Student: How does a nanobody grip a mostly helical surface where greasy leucines and a methionine lie among charged and polar side chains? The target is a DUF5615 domain-containing protein from Pseudomonas.

Target sequence: MSYRFLIDECLSPKLVRMAHLSGHQATSVRDRGWCGLPDREIIRRTIEGEFTLVTNNSVDFRGTNPPGPGGLFAFEELHAGLLCLNTDQIVMPLEIQTAAFACVLNRLPRDLVNRVLEITAHGDGSHTLVEYELPKN

Starting nanobody: QVQLQESGGGLVQPGGSLRLSCAASGFTSGLIEDSWVRQAPGEGREWVSSIFEELGLTYYADSVKGRFTIARDNVKNTLYLLMDSLKSDDTAVYYCARGEFSSRSESWGQGTQVTVSS

Computed backbone of the complex, before any changes:
Amino acid sequence: MSYRFLIDECLSPKLVRMAHLSGHQATSVRDRGWCGLPDREIIRRTIEGEFTLVTNNSVDFRGTNPPGPGGLFAFEELHAGLLCLNTDQIVMPLEIQTAAFACVLNRLPRDLVNRVLEITAHGDGSHTLVEYELPKN
Amino acid sequence: QVQLQESGGGLVQPGGSLRLSCAASGFTSGLIEDSWVRQAPGEGREWVSSIFEELGLTYYADSVKGRFTIARDNVKNTLYLLMDSLKSDDTAVYYCARGEFSSRSESWGQGTQVTVSS
Repeated sequence: MSYRFLIDECLSPKLVRMAHLSGHQATSVRDRGWCGLPDREIIRRTIEGEFTLVTNNSVDFRGTNPPGPGGLFAFEELHAGLLCLNTDQIVMPLEIQTAAFACVLNRLPRDLVNRVLEITAHGDGSHTLVEYELPKN
Repeated sequence: QVQLQESGGGLVQPGGSLRLSCAASGFTSGLIEDSWVRQAPGEGREWVSSIFEELGLTYYADSVKGRFTIARDNVKNTLYLLMDSLKSDDTAVYYCARGEFSSRSESWGQGTQVTVSS
């Protein structure tokens, strides 16, 4: 199964190449010229293009209390998924981004329709994955 | 199935150097993570180093940073580990492994012994 990823503007373009080399379609907010657009516009274009959005700005998209209400994806009846890259560190440098995304690429489900997949990179090098529905049934 | 074969292990004095090789049989395309992993007697496996050649990225465990260098020769389809400033704690069987992301498969070599002893 292949995905259609949209890589958010704060993440490295190397993630686009990782996705391509792993057999998926991918583009970025940067490549589309969408940098600086409000998150509402990013989600609209994500939905229209049938993209799985990859972001490190998780709270804006899935809210502060997932899978509870809030966040922009909670208002979408149908979407192709949200992939959140998180860290418990102060910053997410390229090494952390690529390790987390590689981990996800090995563990993608069949699809992410109306689901969120979150990965958290920890300081000890371990990763935690959580998957849930959004909006909640 | 890709076959991996390590070589270059041996007995070396502390402070010495070794170059490990891992020859791969068969062609692989797409995103590949090649790694070295070691196992000391009575211990679990310890990740040592990885390379994503297609991305230009290399990674090292803290215990080996500055002493070990990972490299891949794509013409020879061979992975290398250059080990300098060897210590007794580096004594282990060293395995190479290849992760292929398109197929989500993993292949392992059978290992080569490195012994650092005075």

Tutor: It has to cover nonpolar patches while leaving polar groups with partners or water. None of these binders has been made or tested, so structures and outcomes alike are predictions. Numbering is sequential along each chain, not an antibody scheme, and the parent means the best design so far.

Student: True or false: L31->I with Y59->R weakens predicted binding.

Tutor: True, greatly. In the parent, CDR1's L31 rests against target M18 and L21, with a backbone hydrogen bond to L21. CDR2's Y59 lies against target E95 and hydrogen-bonds to T98. This design has no reliable placement, and the pair alone cannot apportion blame.

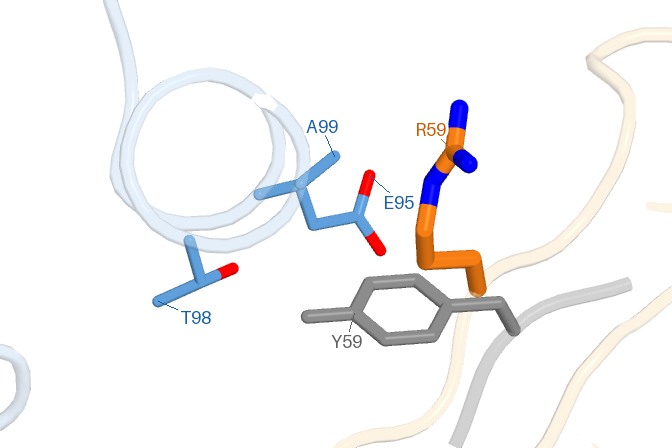
Y59->R near target E95, T98 and A99, with the old side chain gray, the new one orange and target residues blue. The close-ups each come from a single predicted structure, whose polar contacts are dashed; some don't hold up in repeat predictions, and the text doesn't count them.

Student: Is L31->I alone expected to enhance or reduce affinity?

Tutor: It is expected to reduce it sharply, with no dependable complex. Isoleucine is equally greasy but branches nearer the backbone, so the fit against target M18 and L21 probably depends on shape.

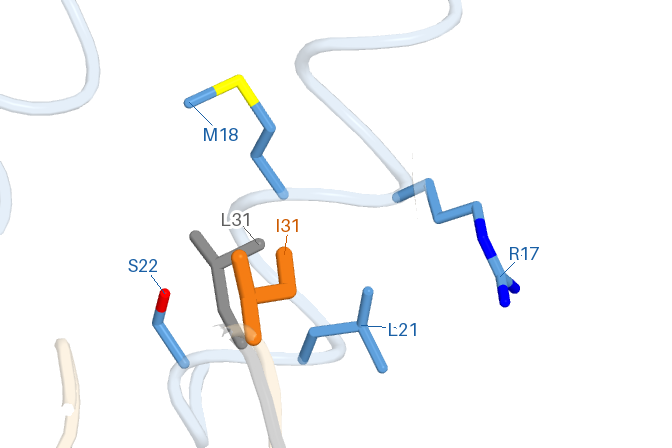
L31->I overlaid on the parent's pose, near target M18 and L21.

Student: Good or bad for binding: Y59->M?

Tutor: Neither, as modelled, so the parent stays. Methionine still meets target E95 but loses the hydrogen bond to T98, which binder F52 now touches. That bond seems dispensable.

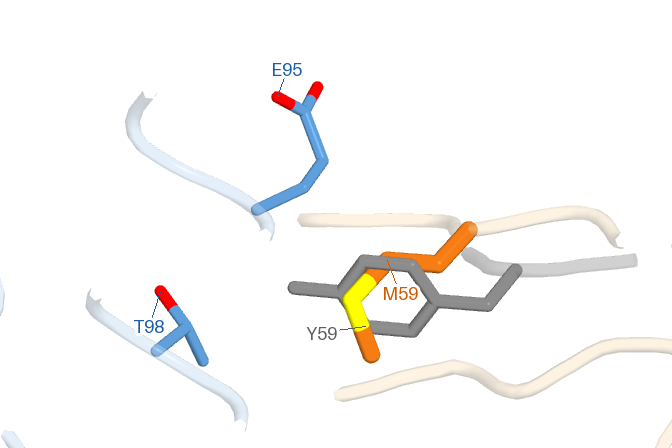
Y59->M beside target E95 and T98.

Student: Is S102->Y with R104->L likely to gain or lose affinity?

Tutor: Likely to lose a great deal. In the parent's CDR3, S102 hydrogen-bonds to the backbone of target L21, while R104 lies along target N106 and L108 and bonds to L108's backbone. Leucine's side chain cannot make that bond and tyrosine may crowd its neighbors, but the docking is too uncertain to tell.

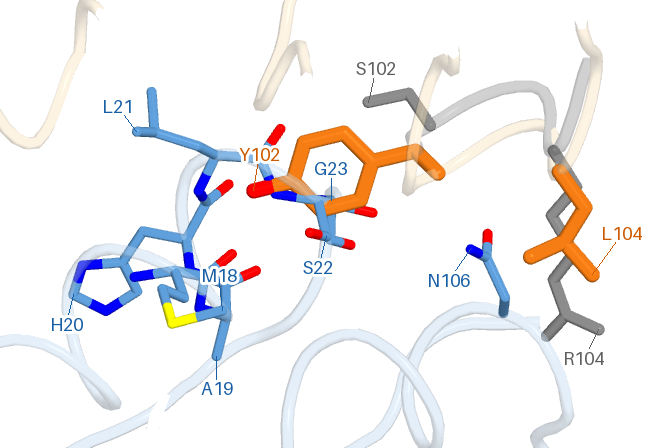
S102->Y and R104->L overlaid on the parent's pose, near target L21, S22 and N106.

Student: True or false: F101->L with R104->S makes a weaker binder.

Tutor: True, it is predicted to be much weaker, with no settled position. The parent's F101, in CDR3, covers target A102 and N106. Both replacements are smaller, so lost packing at either position could be responsible.

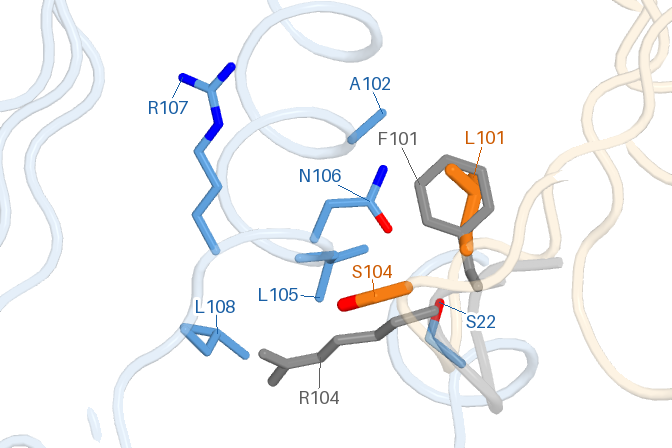
F101->L and R104->S overlaid on the parent's pose, near target A102, N106 and L108.

Student: Should R104->E be affinity-enhancing or affinity-reducing?

Tutor: Strongly reducing, in the prediction. No trustworthy complex emerges, but glutamate's side chain cannot donate a hydrogen bond to target L108's backbone. Leucine and serine also lack arginine's long reach as a donor, which may be what matters.

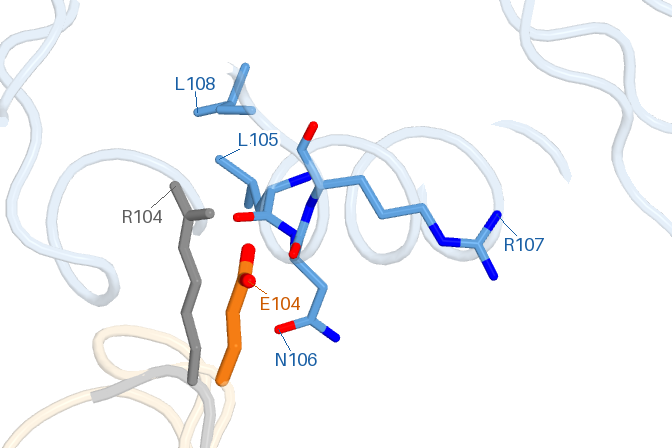
R104->E overlaid on the parent's pose, near target N106, R107 and L108.

Student: Is Y59->K good or bad for binding?

Tutor: Predicted to be very bad. Target E95 might suggest a salt bridge, yet no convincing bound arrangement appears. Since methionine is tolerated, this position seems to prefer uncharged packing.

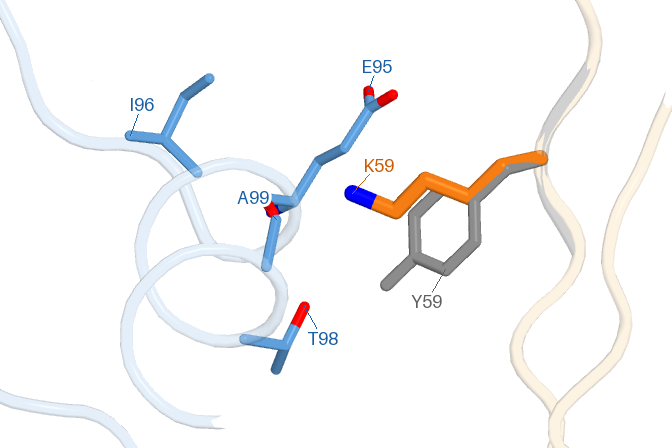
Y59->K overlaid on the parent's pose, near target E95 and T98.

Student: Assess whether L31->F with L55->E gains or loses affinity.

Tutor: It likely loses heavily, and its placement is unresolved. The parent's L55, in CDR2, nestles against target R17 and M18, its backbone bonded to K14. Despite those positive neighbors, glutamate may suit the methionine poorly, or the ring at binder position 31 may not fit.

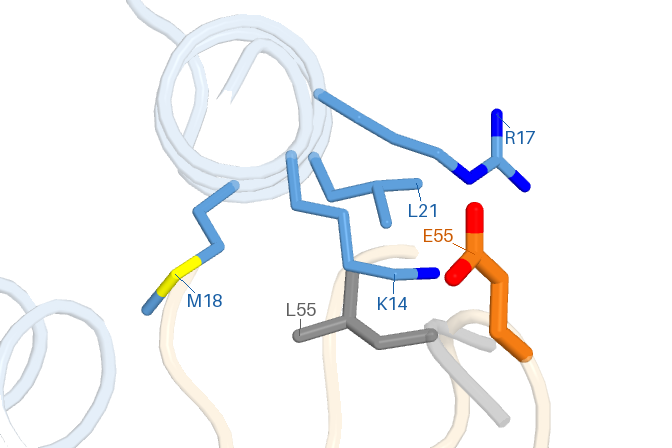
L55->E overlaid on the parent's pose, near target K14, R17 and M18.

Student: True or false: S102->V weakens binding.

Tutor: False, predicted binding becomes far stronger, and this design is the new parent. Valine trades the hydrogen bond to target L21's backbone for packing against S22, while binder F52 and Y59 gain packing on target T98. A nonpolar group here may be worth more than a bond that competes with water.

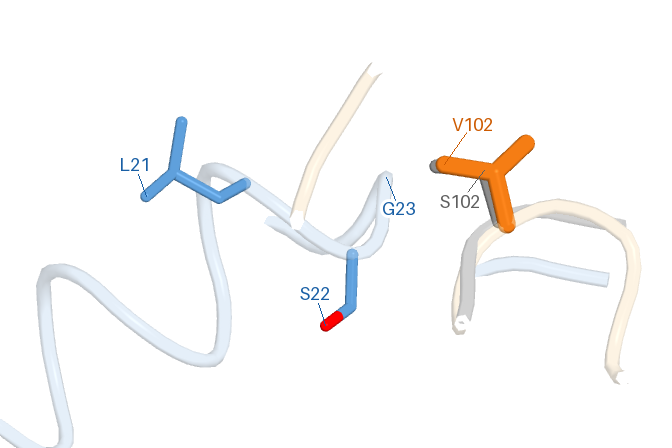
S102->V beside target L21, S22 and G23.

Student: Is F101->I expected to enhance or reduce affinity?

Tutor: Expected to reduce it greatly. In this parent, the ring spans target S22, A102, L105 and N106. Isoleucine packs only against A102, though its backbone bonds to N106. The new packing on target T98 also disappears, as does binder R104's bond to L108. The broad ring plausibly steadies the wider interface.

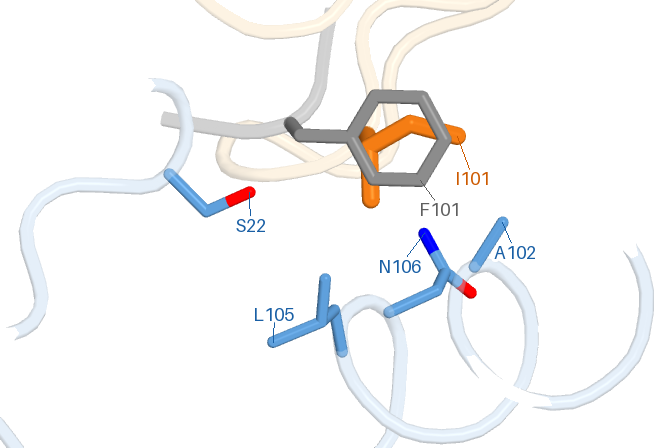
F101->I among target S22, A102, L105 and N106.

Student: Good or bad for binding: G99->Q with V102->L?

Tutor: Good, by prediction, and both changes carry forward. In CDR3, G99 has no steady contact, whereas glutamine reaches target N106, touching and hydrogen-bonding to it, as amides readily do. Leucine keeps valine's contact with target S22. Neither change can take sole credit.

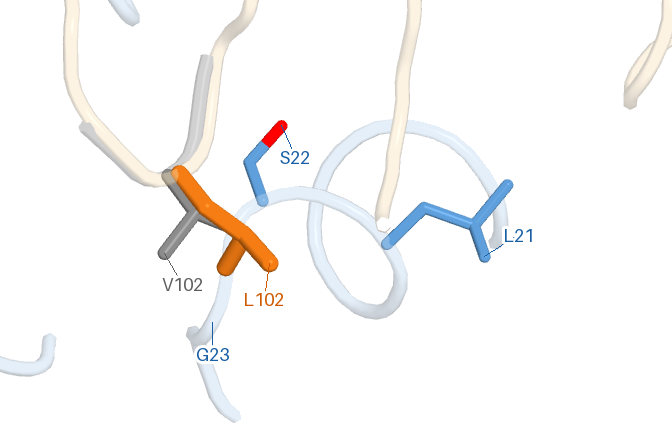
V102->L beside target L21, S22 and G23.

Student: Would Q99->D with L102->T gain or lose affinity?

Tutor: It is likely to lose a lot, with no clear docking. Aspartate may be too short to reach target N106, and threonine offers S22 less nonpolar surface, but their effects cannot be separated.

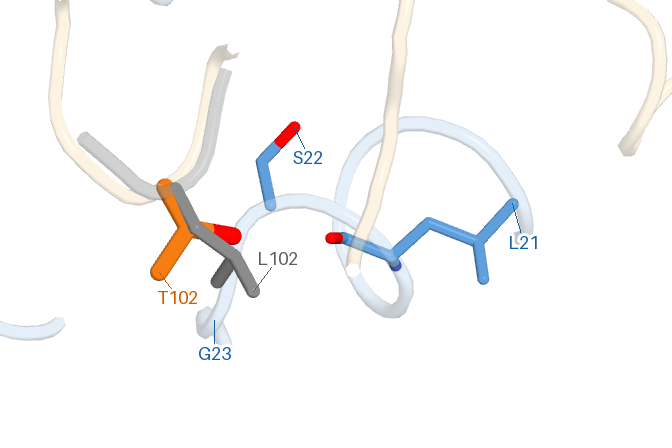
L102->T beside target L21, S22 and G23.

Student: True or false: G30->D gives a weaker binder.

Tutor: True, far weaker as computed. G30, in CDR1, only grazes target L21, and the variant cannot be placed reliably, so contacts do not explain this. Perhaps the loop needs glycine's flexibility.

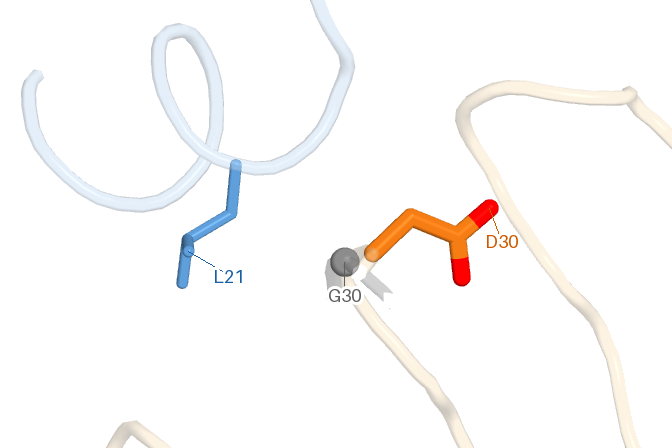
G30->D near target L21.

Student: Do you expect L55->Y with R104->V to enhance or reduce affinity?

Tutor: The prediction is a steep reduction, without a credible complex. Tyrosine may be too bulky against target R17 and M18, and valine cannot reproduce arginine's bond to target L108. Either could suffice.

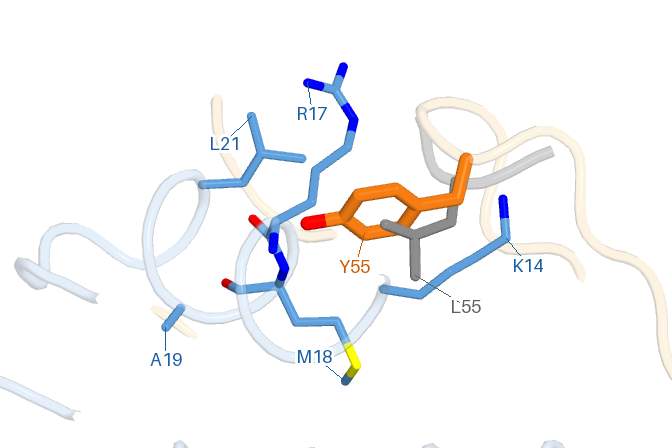
L55->Y overlaid on the parent's pose, near target K14, R17 and M18.

Student: Good or bad for binding: E33->R with S103->P?

Tutor: Bad, in the prediction. Neither original residue contacts the target steadily. Arginine, in CDR1, just brushes target A99, and proline makes no lasting contact. Binder F52, F101 and L102 gain contacts with target M18, S22 and G23 respectively, but binder Q99 loses its hold on N106. Proline might be reshaping CDR3, though the arginine could also contribute.

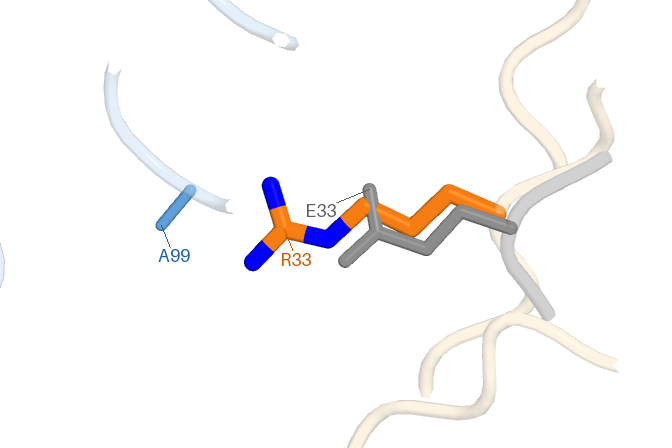
E33->R near target A99.

Student: Which design ranks best overall?

Tutor: The one carrying G99->Q and S102->L relative to the start. Its predicted binding is far better than the starting nanobody's, with moderate confidence in the modelled interface.

Final sequence: QVQLQESGGGLVQPGGSLRLSCAASGFTSGLIEDSWVRQAPGEGREWVSSIFEELGLTYYADSVKGRFTIARDNVKNTLYLLMDSLKSDDTAVYYCARQEFLSRSESWGQGTQVTVSS

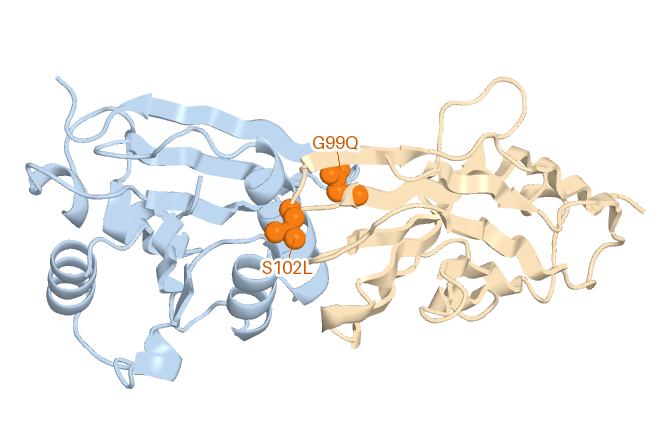
The final complex, with the target pale blue, the binder pale orange and side chains that differ from the start as orange spheres.

Student: So what does this target want from a binder?

Tutor: The predictions favor well-fitted nonpolar packing with a few long polar reaches. Binder L31 and L55 cover the patch around target M18, supported by E54 at target R17 and L21, and L57 at target K14 and L94. Position 59 suits uncharged tyrosine or methionine. In CDR3, they favor an aromatic ring at 101, valine or leucine at 102, and arginine at 104 reaching the target's backbone. Glutamine at 99, bonding to target N106, is favored alongside L102.

They disfavor isoleucine at 31 or 101, aspartate at 30, lysine at 59 and glutamate at 104. A nearby opposite charge is not reason enough to give up a side chain that packs well.